# A nanobody against RNA 2',3'-cyclic phosphodiesterase

The nanobody covers a mixed surface on this RNA 2',3'-cyclic phosphodiesterase from Chloroflexota: a strand with backbone groups free for hydrogen bonding, a neighbouring loop containing glycine and proline, and several arginines interspersed with hydrophobic side chains.

Target sequence: MERIRSFIAIQLPPGVKAELAQLQGRLRPGTEAFVKWVEAEGIHLTLKFLGEVETGRIDGVVAAIAASVPGIGPFHLRLAGLGVFPSLARPRVVWVGVEGEVAKLLGLQRSLEVQLKPLGFPAEARAFTPHLTLGRVRERASAQEQRQLGEMVAATQFGTGSDFEVTSVSLMRSQLTPQGAIYSLISEIGL

Starting nanobody: QVQLVESGGGLVRTGGSLRLSCAASGSDLDFLTFKWYRQAPGLQREWIATIASGGNVAYASSVEGRFTGSRENEETVYLYLNNLEPEDTAVYYCEVLDYDIEESYWGQGTQVTVSS

The two are predicted to dock like this:
């Protein structure tokens, strides 16, 4: 009966989240009015956004995730790079990228797409671009505010951050509130 | 903010056909995924088709072979309803997914009524 707004993600260790919170702190001054900064505890690496999914279909999604992980095993990533989507002139999202065993990450994501397609989640044409969302620009942000954010991000130095091990894939629930999204775990599947 | 308009619903006889459309509007709408749902009176909303940004389509088993989804462009999709039966009577909704901001949006629905 109920539908769950959900996505599939890699969760981050507390130390990595703390590092990202510090970076958010460097970006936050002057931007809080027009950027919704993600709570550091909720920062994650999204593998696939599912939208609203009927509760009766959730077990099938969990099974698809479980079917996607054989042969991958745990792997290492590290934080690398600070950027925006879609452009510095009109940013909508502020993000941090990843480096390391990216071939394994891409292989996991492709395997997930294969398993999810029969369940009604076909692959997107756009290539998967792994990233960690730090903040989202509010819809009513002015063009001047967007330019200010883009200039700030371009001027902010962030090179290579912490290495971390990816050991599981999580199915997450997203609940929208006036203060932002609240994320909760539905299921976690080991690599 | 993304706005969605479904259209193309109506009254048809058993065995008839309709084309539904879902059009998104708003700023910078690229790489959208569209999902079609229906809700018959007294029943739960049911997923029936997904049309990804590249045009890949997946169907629920209840409609596969009779319904065809297609993408006209990045902002508009169609759902072709063929060989309609009274059990296909429902309000048909679209949901659009914006993966860049991890948000989804719903239309208000379009009524399909299949008479015997």
């Amino acid at each position: 009966m109920e539908r769950i707004r959900s996505f599939i993600a890699i969760q981050l260790p507390p130390g990595v989240k703390a590092e990202l919170a510090q970076l958010q702190g460097r970006l936050r001054p002057g931007t809080e009015a027009f950027v919704k900064w993600v709570e550091a505890e909720g920062i994650h690496l999204t593998l696939k956004f599912l939208g609203e999914v009927e509760t009766g279909r959730i077990d099938g999604v969990v099974a698809a995730i479980a079917a996607s992980v054989p042969g991958i095993g745990p792997f290492h990533l590290r934080l690398a790079g600070l950027g925006v989507f879609p452009s510095l002139a009109r940013p909508r999202v502020v993000w941090v990228g990843v480096e390391g065993e990216v071939a394994k990450l891409l292989g996991l994501q492709r395997s997930l797409e294969v398993q999810l397609k029969p369940l009604g989640f076909p692959a997107e044409a756009r290539a998967f671009t792994p990233h960690l969302t730090l903040g989202r620009v509010r819809e009513r942000a002015s063009a001047q505010e967007q330019r200010q954010l883009g200039e700030m991000v371009a001027a902010t130095q962030f090179g290579t951050g912490s290495d971390f091990e990816v050991t599981s894939v999580s199915l997450m629930r997203s609940q929208l509130t006036p203060q932002g999204a609240i994320y909760s775990l539905i299921s976690e599947i080991g690599l | 903010q993304v706005q969605l308009v479904e259209s193309g619903g109506g009254l048809v006889r058993t065995g008839g056909s309709l084309r539904l459309s879902c059009a998104a509007s708003g700023s910078d709408l690229d790489f959208l995924t569209f999902k079609w749902y229906r809700q018959a009176p007294g029943l739960q909303r049911e997923w029936i088709a997904t049309i990804a940004s590249g045009g890949n389509v997946a169907y629920a088993s209840s409609v596969e072979g009779r319904f065809t989804g297609s993408r006209e462009n990045e902002e508009t999709v169609y759902l072709y309803l063929n060989n309609l039966e009274p059990e296909d009577t429902a309000v048909y909704y679209c949901e659009v997914l914006d993966y860049d901001i991890e948000e989804s949006y719903w239309g208000q629905g379009t009524q399909v009524t299949v008479s015997s």

All structures and outcomes here come from computational prediction, with nothing measured at the bench. Each variant is compared with the parent, the best design so far. Residues are numbered sequentially along each chain, without an antibody scheme.

## The CDR2 flank and the target loop

The first variant has asparagine in place of Ala58, a CDR2 residue resting against the target's Gly120 and Pro122. Computed binding goes down sharply. The nanobody can no longer be placed with confidence, so I can only infer that a polar amide suits this glycine and proline surface poorly.

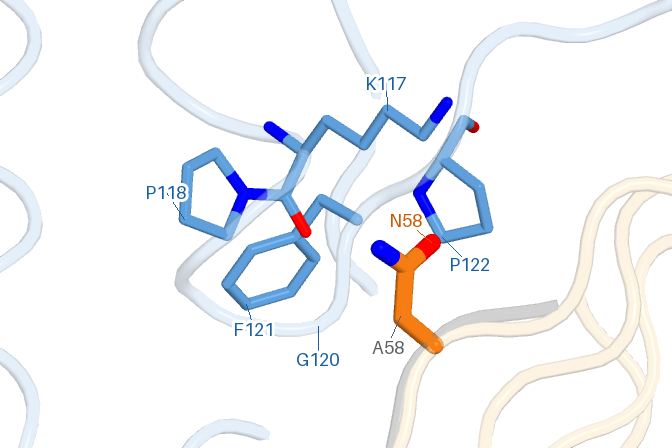
Asparagine (orange) in place of Ala58 (gray), overlaid on the parent's pose, with target residues Lys117 to Pro122 in blue. Each close-up shows one of several predicted models, with close polar atoms joined by dashes; only those that persist from model to model count as bonds in the text.

## CDR3 and CDR1 among the target's arginines

Next come aspartate in place of Glu102 and glutamate in place of Ser104. Glu102 pairs with target Arg136, hydrogen-bonds to Thr46 and lies against Phe49, while Ser104 only grazes target Arg5 and Phe49. The pair is predicted to be severely damaging, and no reliable pose emerges. Aspartate may be too short to reach these partners, or the added glutamate may be repelled by target Glu52.

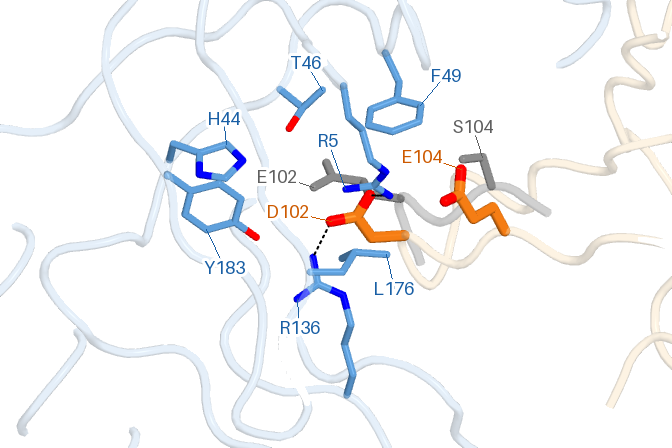
Aspartate in place of Glu102 and glutamate in place of Ser104, with target Arg5, Thr46, Phe49 and Arg136.

Asparagine in place of Ser104 alters that lightly engaged position alone. Computed binding goes up substantially, and this becomes the parent. Asn104 hydrogen-bonds to both Arg5 and Glu52 of the target, although the binder's Glu103 loses its salt bridge to Arg5. An amide both donates and accepts hydrogen bonds, which probably suits a site between opposite charges.

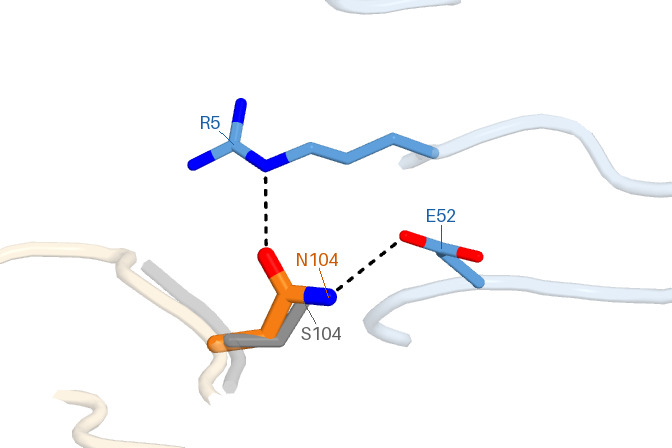
Asparagine in place of Ser104, with target Arg5 and Glu52.

Glutamate in place of Asp28 is then combined with methionine in place of Glu102. Asp28, in CDR1, forms salt bridges with target Arg90 and Arg92, and Glu102 still holds Thr46 and Arg136. Here computed binding goes down. Glu28 finds no lasting partner, while Met102 lies against target Phe7, Thr46 and Phe49 without the glutamate's side-chain bonds. Losing those bonds is a plausible cause, though either substitution could contribute.

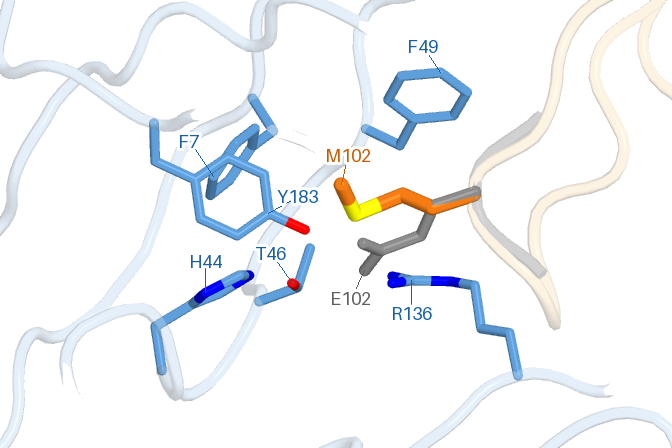
Methionine in place of Glu102, with target Phe7, Thr46, Phe49 and Arg136.

## The CDR2 turn

This variant carries aspartate in place of Ser53 and serine in place of Gly54. Ser53 hydrogen-bonds to the backbone of target Ala125, which Gly54 just brushes. The combination is predicted to be strongly damaging. Both new residues bond to the target loop's backbone, but Asp53 sits near the negative Glu124, and the binder's Asn104 and Trp106 lose their hydrogen bonds to target Glu52. Charge repulsion, loss of the glycine, or both may shift the nanobody.

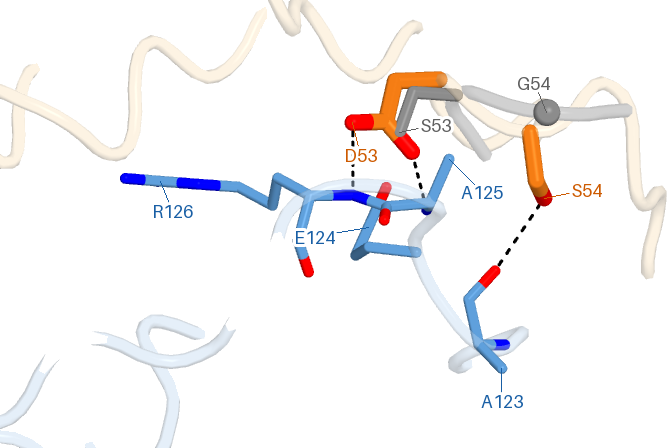
Aspartate in place of Ser53 and serine in place of Gly54, with target Ala123 to Arg126.

Alanine in place of Gly54 adds only a methyl group beside target Ala125. Computed binding falls steeply, leaving no dependable pose. The glycine's slight contact does not explain this; perhaps the turn needs a backbone conformation that other residues adopt less easily.

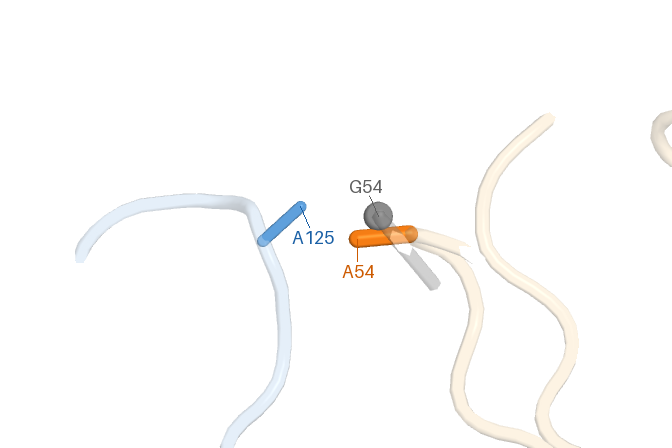
Alanine in place of Gly54, with target Ala125.

## Around the target's Glu124 and Arg92

In CDR3, glutamine in place of Tyr99 comes with leucine in place of Ile101. The tyrosine leans on target Phe49 and Glu124, and the isoleucine's backbone bonds to target Arg136. This is predicted to be advantageous, and both substitutions are carried forward. Gln99 stays against Glu124 and hydrogen-bonds to the Phe49 backbone, Leu101 keeps the Arg136 bond, and the binder's Ala52 gains contact with Glu124. A slimmer polar residue at 99 may fit better, but its effect cannot be separated from the leucine's.

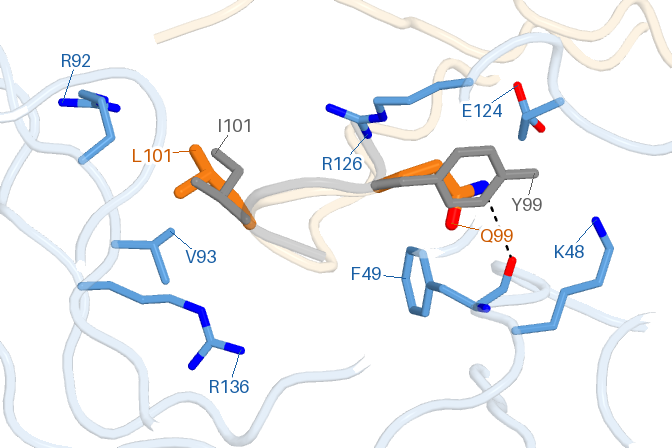
Glutamine in place of Tyr99 and leucine in place of Ile101, with target Phe49, Arg92, Glu124 and Arg136.

CDR1 now receives phenylalanine in place of Asp28 and tyrosine in place of Phe31. In this parent, Asp28 pairs with target Arg90 and Phe31 rests on target Arg126. Computed binding is essentially unchanged, so the parent stays. Phe28 only skims target Arg92, while Tyr31 preserves the Arg126 contact. The salt bridge from position 28 therefore looks dispensable, which points toward Glu102 as the costlier loss in the earlier methionine variant.

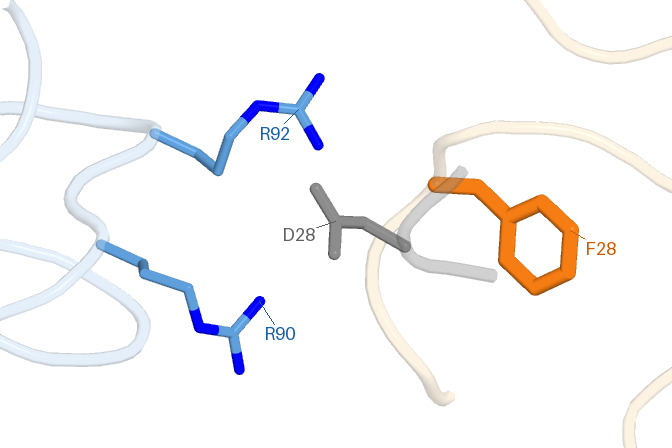
Phenylalanine in place of Asp28, with target Arg90 and Arg92.

## The target's Pro122 and Phe85 patches

Aspartate in place of Thr50 is paired with glycine in place of Val57. Thr50 bonds to the backbone of target Gly120 and sits against Pro122, which Val57 scarcely reaches. A large drop in computed binding follows, and the pose becomes uncertain. Burying a carboxylate where a hydroxyl was could be costly, and glycine might also loosen the binder's strand.

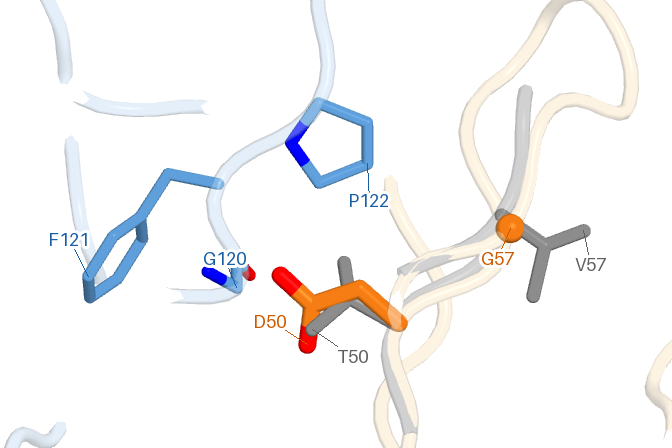
Aspartate in place of Thr50 and glycine in place of Val57, overlaid on the parent's pose, with target Gly120, Phe121 and Pro122.

The next variant has valine in place of Ala58 and leucine in place of Asp100. Ala58 touches target Gly120 and Pro122, and Asp100 forms a salt bridge with target Arg126. Computed binding goes up, making this the parent. Val58 extends the alanine's contacts to target Lys117, and Leu100 settles against target Phe85, Arg92 and Val93. Nearby, the binder's Gln99 trades its Phe49 hydrogen bond for one to Glu124. Added nonpolar packing probably outweighs the lost salt bridge, though neither substitution can be credited alone.

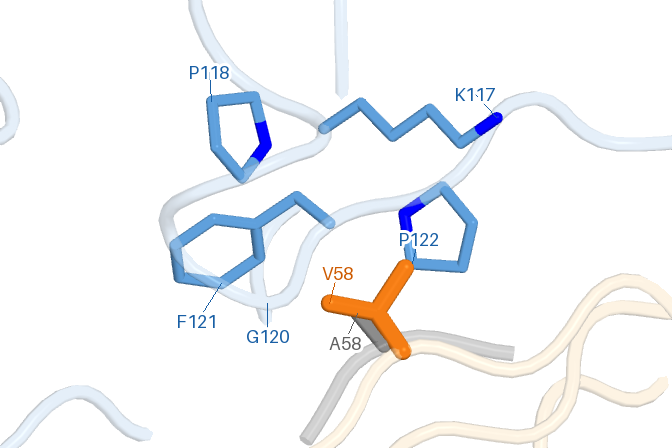
Valine in place of Ala58, with target Lys117, Gly120 and Pro122.

## The target's Phe49 strand and adjoining loop

Glutamine in place of Leu97 changes a CDR3 side chain that covers target Phe49 and Gly51. It is predicted to be highly damaging. Gln97 gains a hydrogen bond to the backbone of target Leu50, but the binder's Lys35 and Tyr37 lose theirs to the Glu52 backbone, and Trp47 loses its bond to target Glu54. The leucine's hydrophobic fit seems to keep this whole strand seated.

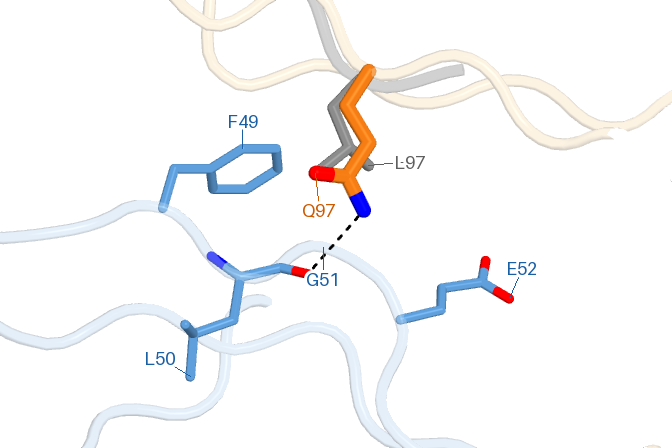
Glutamine in place of Leu97, with target Phe49 to Glu52.

Tyrosine in place of Leu97 comes with threonine in place of Glu103. The leucine covers the same patch, while Glu103 makes only glancing contact with target Arg5, Phe49 and Arg136. Computed binding goes far down, with no trustworthy pose to inspect. The ring may be too bulky for the space over Gly51, although the threonine could share the blame.

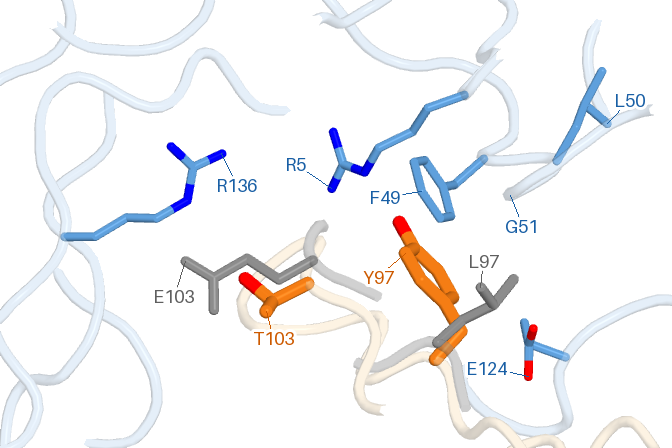
Tyrosine in place of Leu97 and threonine in place of Glu103, with target Arg5, Phe49, Gly51 and Arg136.

Another variant has valine in place of Thr33 and asparagine in place of Val58. Thr33 hydrogen-bonds to target Glu124, and Val58 lies across target Lys117, Gly120 and Pro122. Together they are predicted to be very damaging. Val33 holds no persistent contact, and Asn58 exchanges the valine's packing for a bond to the Lys117 backbone. This agrees with the earlier asparagine at 58, but losing the threonine hydroxyl may matter too.

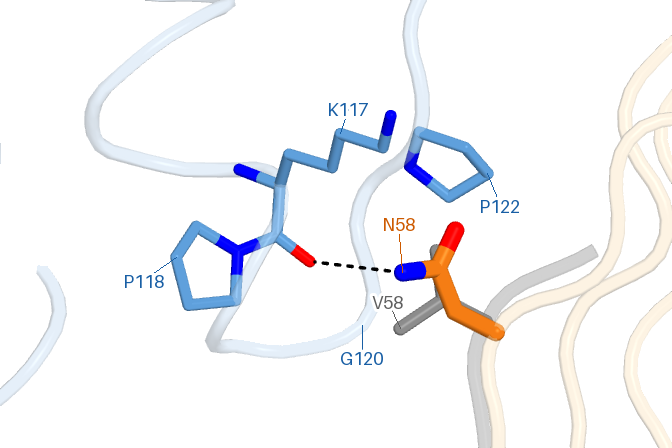
Asparagine in place of Val58, with target Lys117, Pro118, Gly120 and Pro122.

Tyrosine in place of Phe31 returns, now with arginine in place of Gln99. Phe31 rests on target Arg126, and Gln99 hydrogen-bonds to target Glu124. The pair is predicted to be tolerated, with no clear gain, and the parent is kept. Tyr31 adds contact with target Pro86, while Arg99 forms a salt bridge with Glu124 but also approaches Arg126. Attraction and repulsion may roughly cancel.

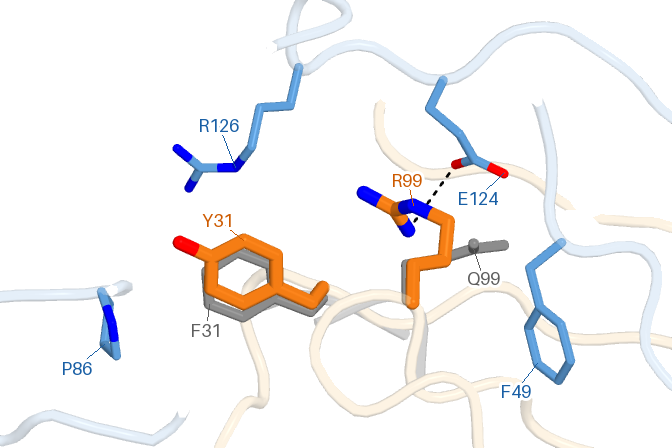
Arginine in place of Gln99 and tyrosine in place of Phe31, with target Phe49, Pro86, Glu124 and Arg126.

Tyrosine in place of Asn104 changes the residue that bonds to target Arg5 and Glu52. Computed binding goes down markedly. The tyrosine lies against both and still bonds to Glu52, but the Arg5 bond is gone, as are those from the binder's Lys35 and Glu95 to the Glu52 backbone. Its bulk probably disturbs the neighbouring network.

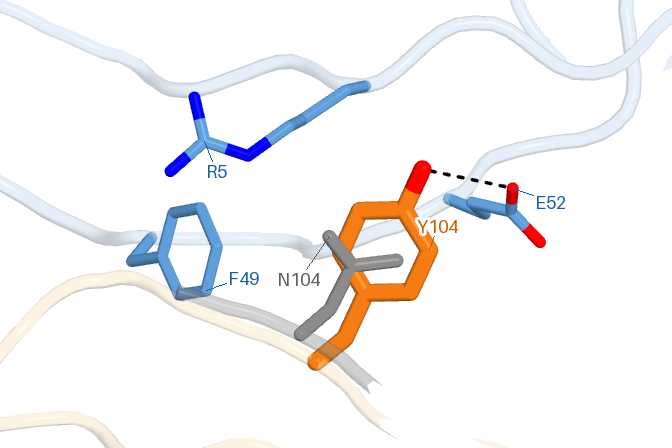
Tyrosine in place of Asn104, with target Arg5, Phe49 and Glu52.

## The whole interface

The best design has valine in place of Ala58, glutamine in place of Tyr99, leucine in place of both Asp100 and Ile101, and asparagine in place of Ser104. Its computed binding is far above that of the starting nanobody, and its interface is predicted with confidence.

Final nanobody: QVQLVESGGGLVRTGGSLRLSCAASGSDLDFLTFKWYRQAPGLQREWIATIASGGNVVYASSVEGRFTGSRENEETVYLYLNNLEPEDTAVYYCEVLDQLLEENYWGQGTQVTVSS

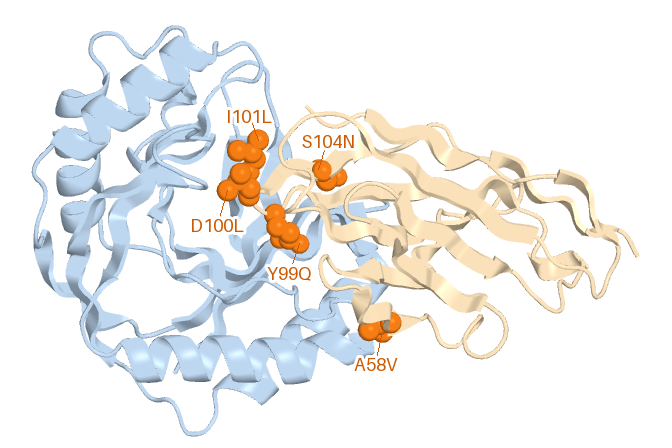
The final complex, with the target pale blue, the nanobody pale orange and the side chains that differ from the start as orange spheres.

The predictions favor a binder that holds the backbone of the target's Phe49 strand through Lys35, Tyr37 and Glu95, with leucine at 97 covering it. The clearest single gain is a compact amide at binder position 104, between target Arg5 and Glu52. Glutamate at 102 appears worth keeping for its reach to target Thr46 and Arg136.

Along the target loop, they favor a small nonpolar residue at binder position 58 and glycine at 54. Paired substitutions also support, less directly, hydroxyl side chains at 33, 50 and 53, glutamine at 99 and leucines at 100 and 101. Position 28 looks permissive, and 31 accepts either aromatic tried.

The predictions argue against a polar amide at 58 or 97, tyrosine at 104 and probably at 97, and, more tentatively, acids at 50 and 53. On this surface, a new hydrogen bond is not expected to pay for disturbing the packing and backbone bonds already in place.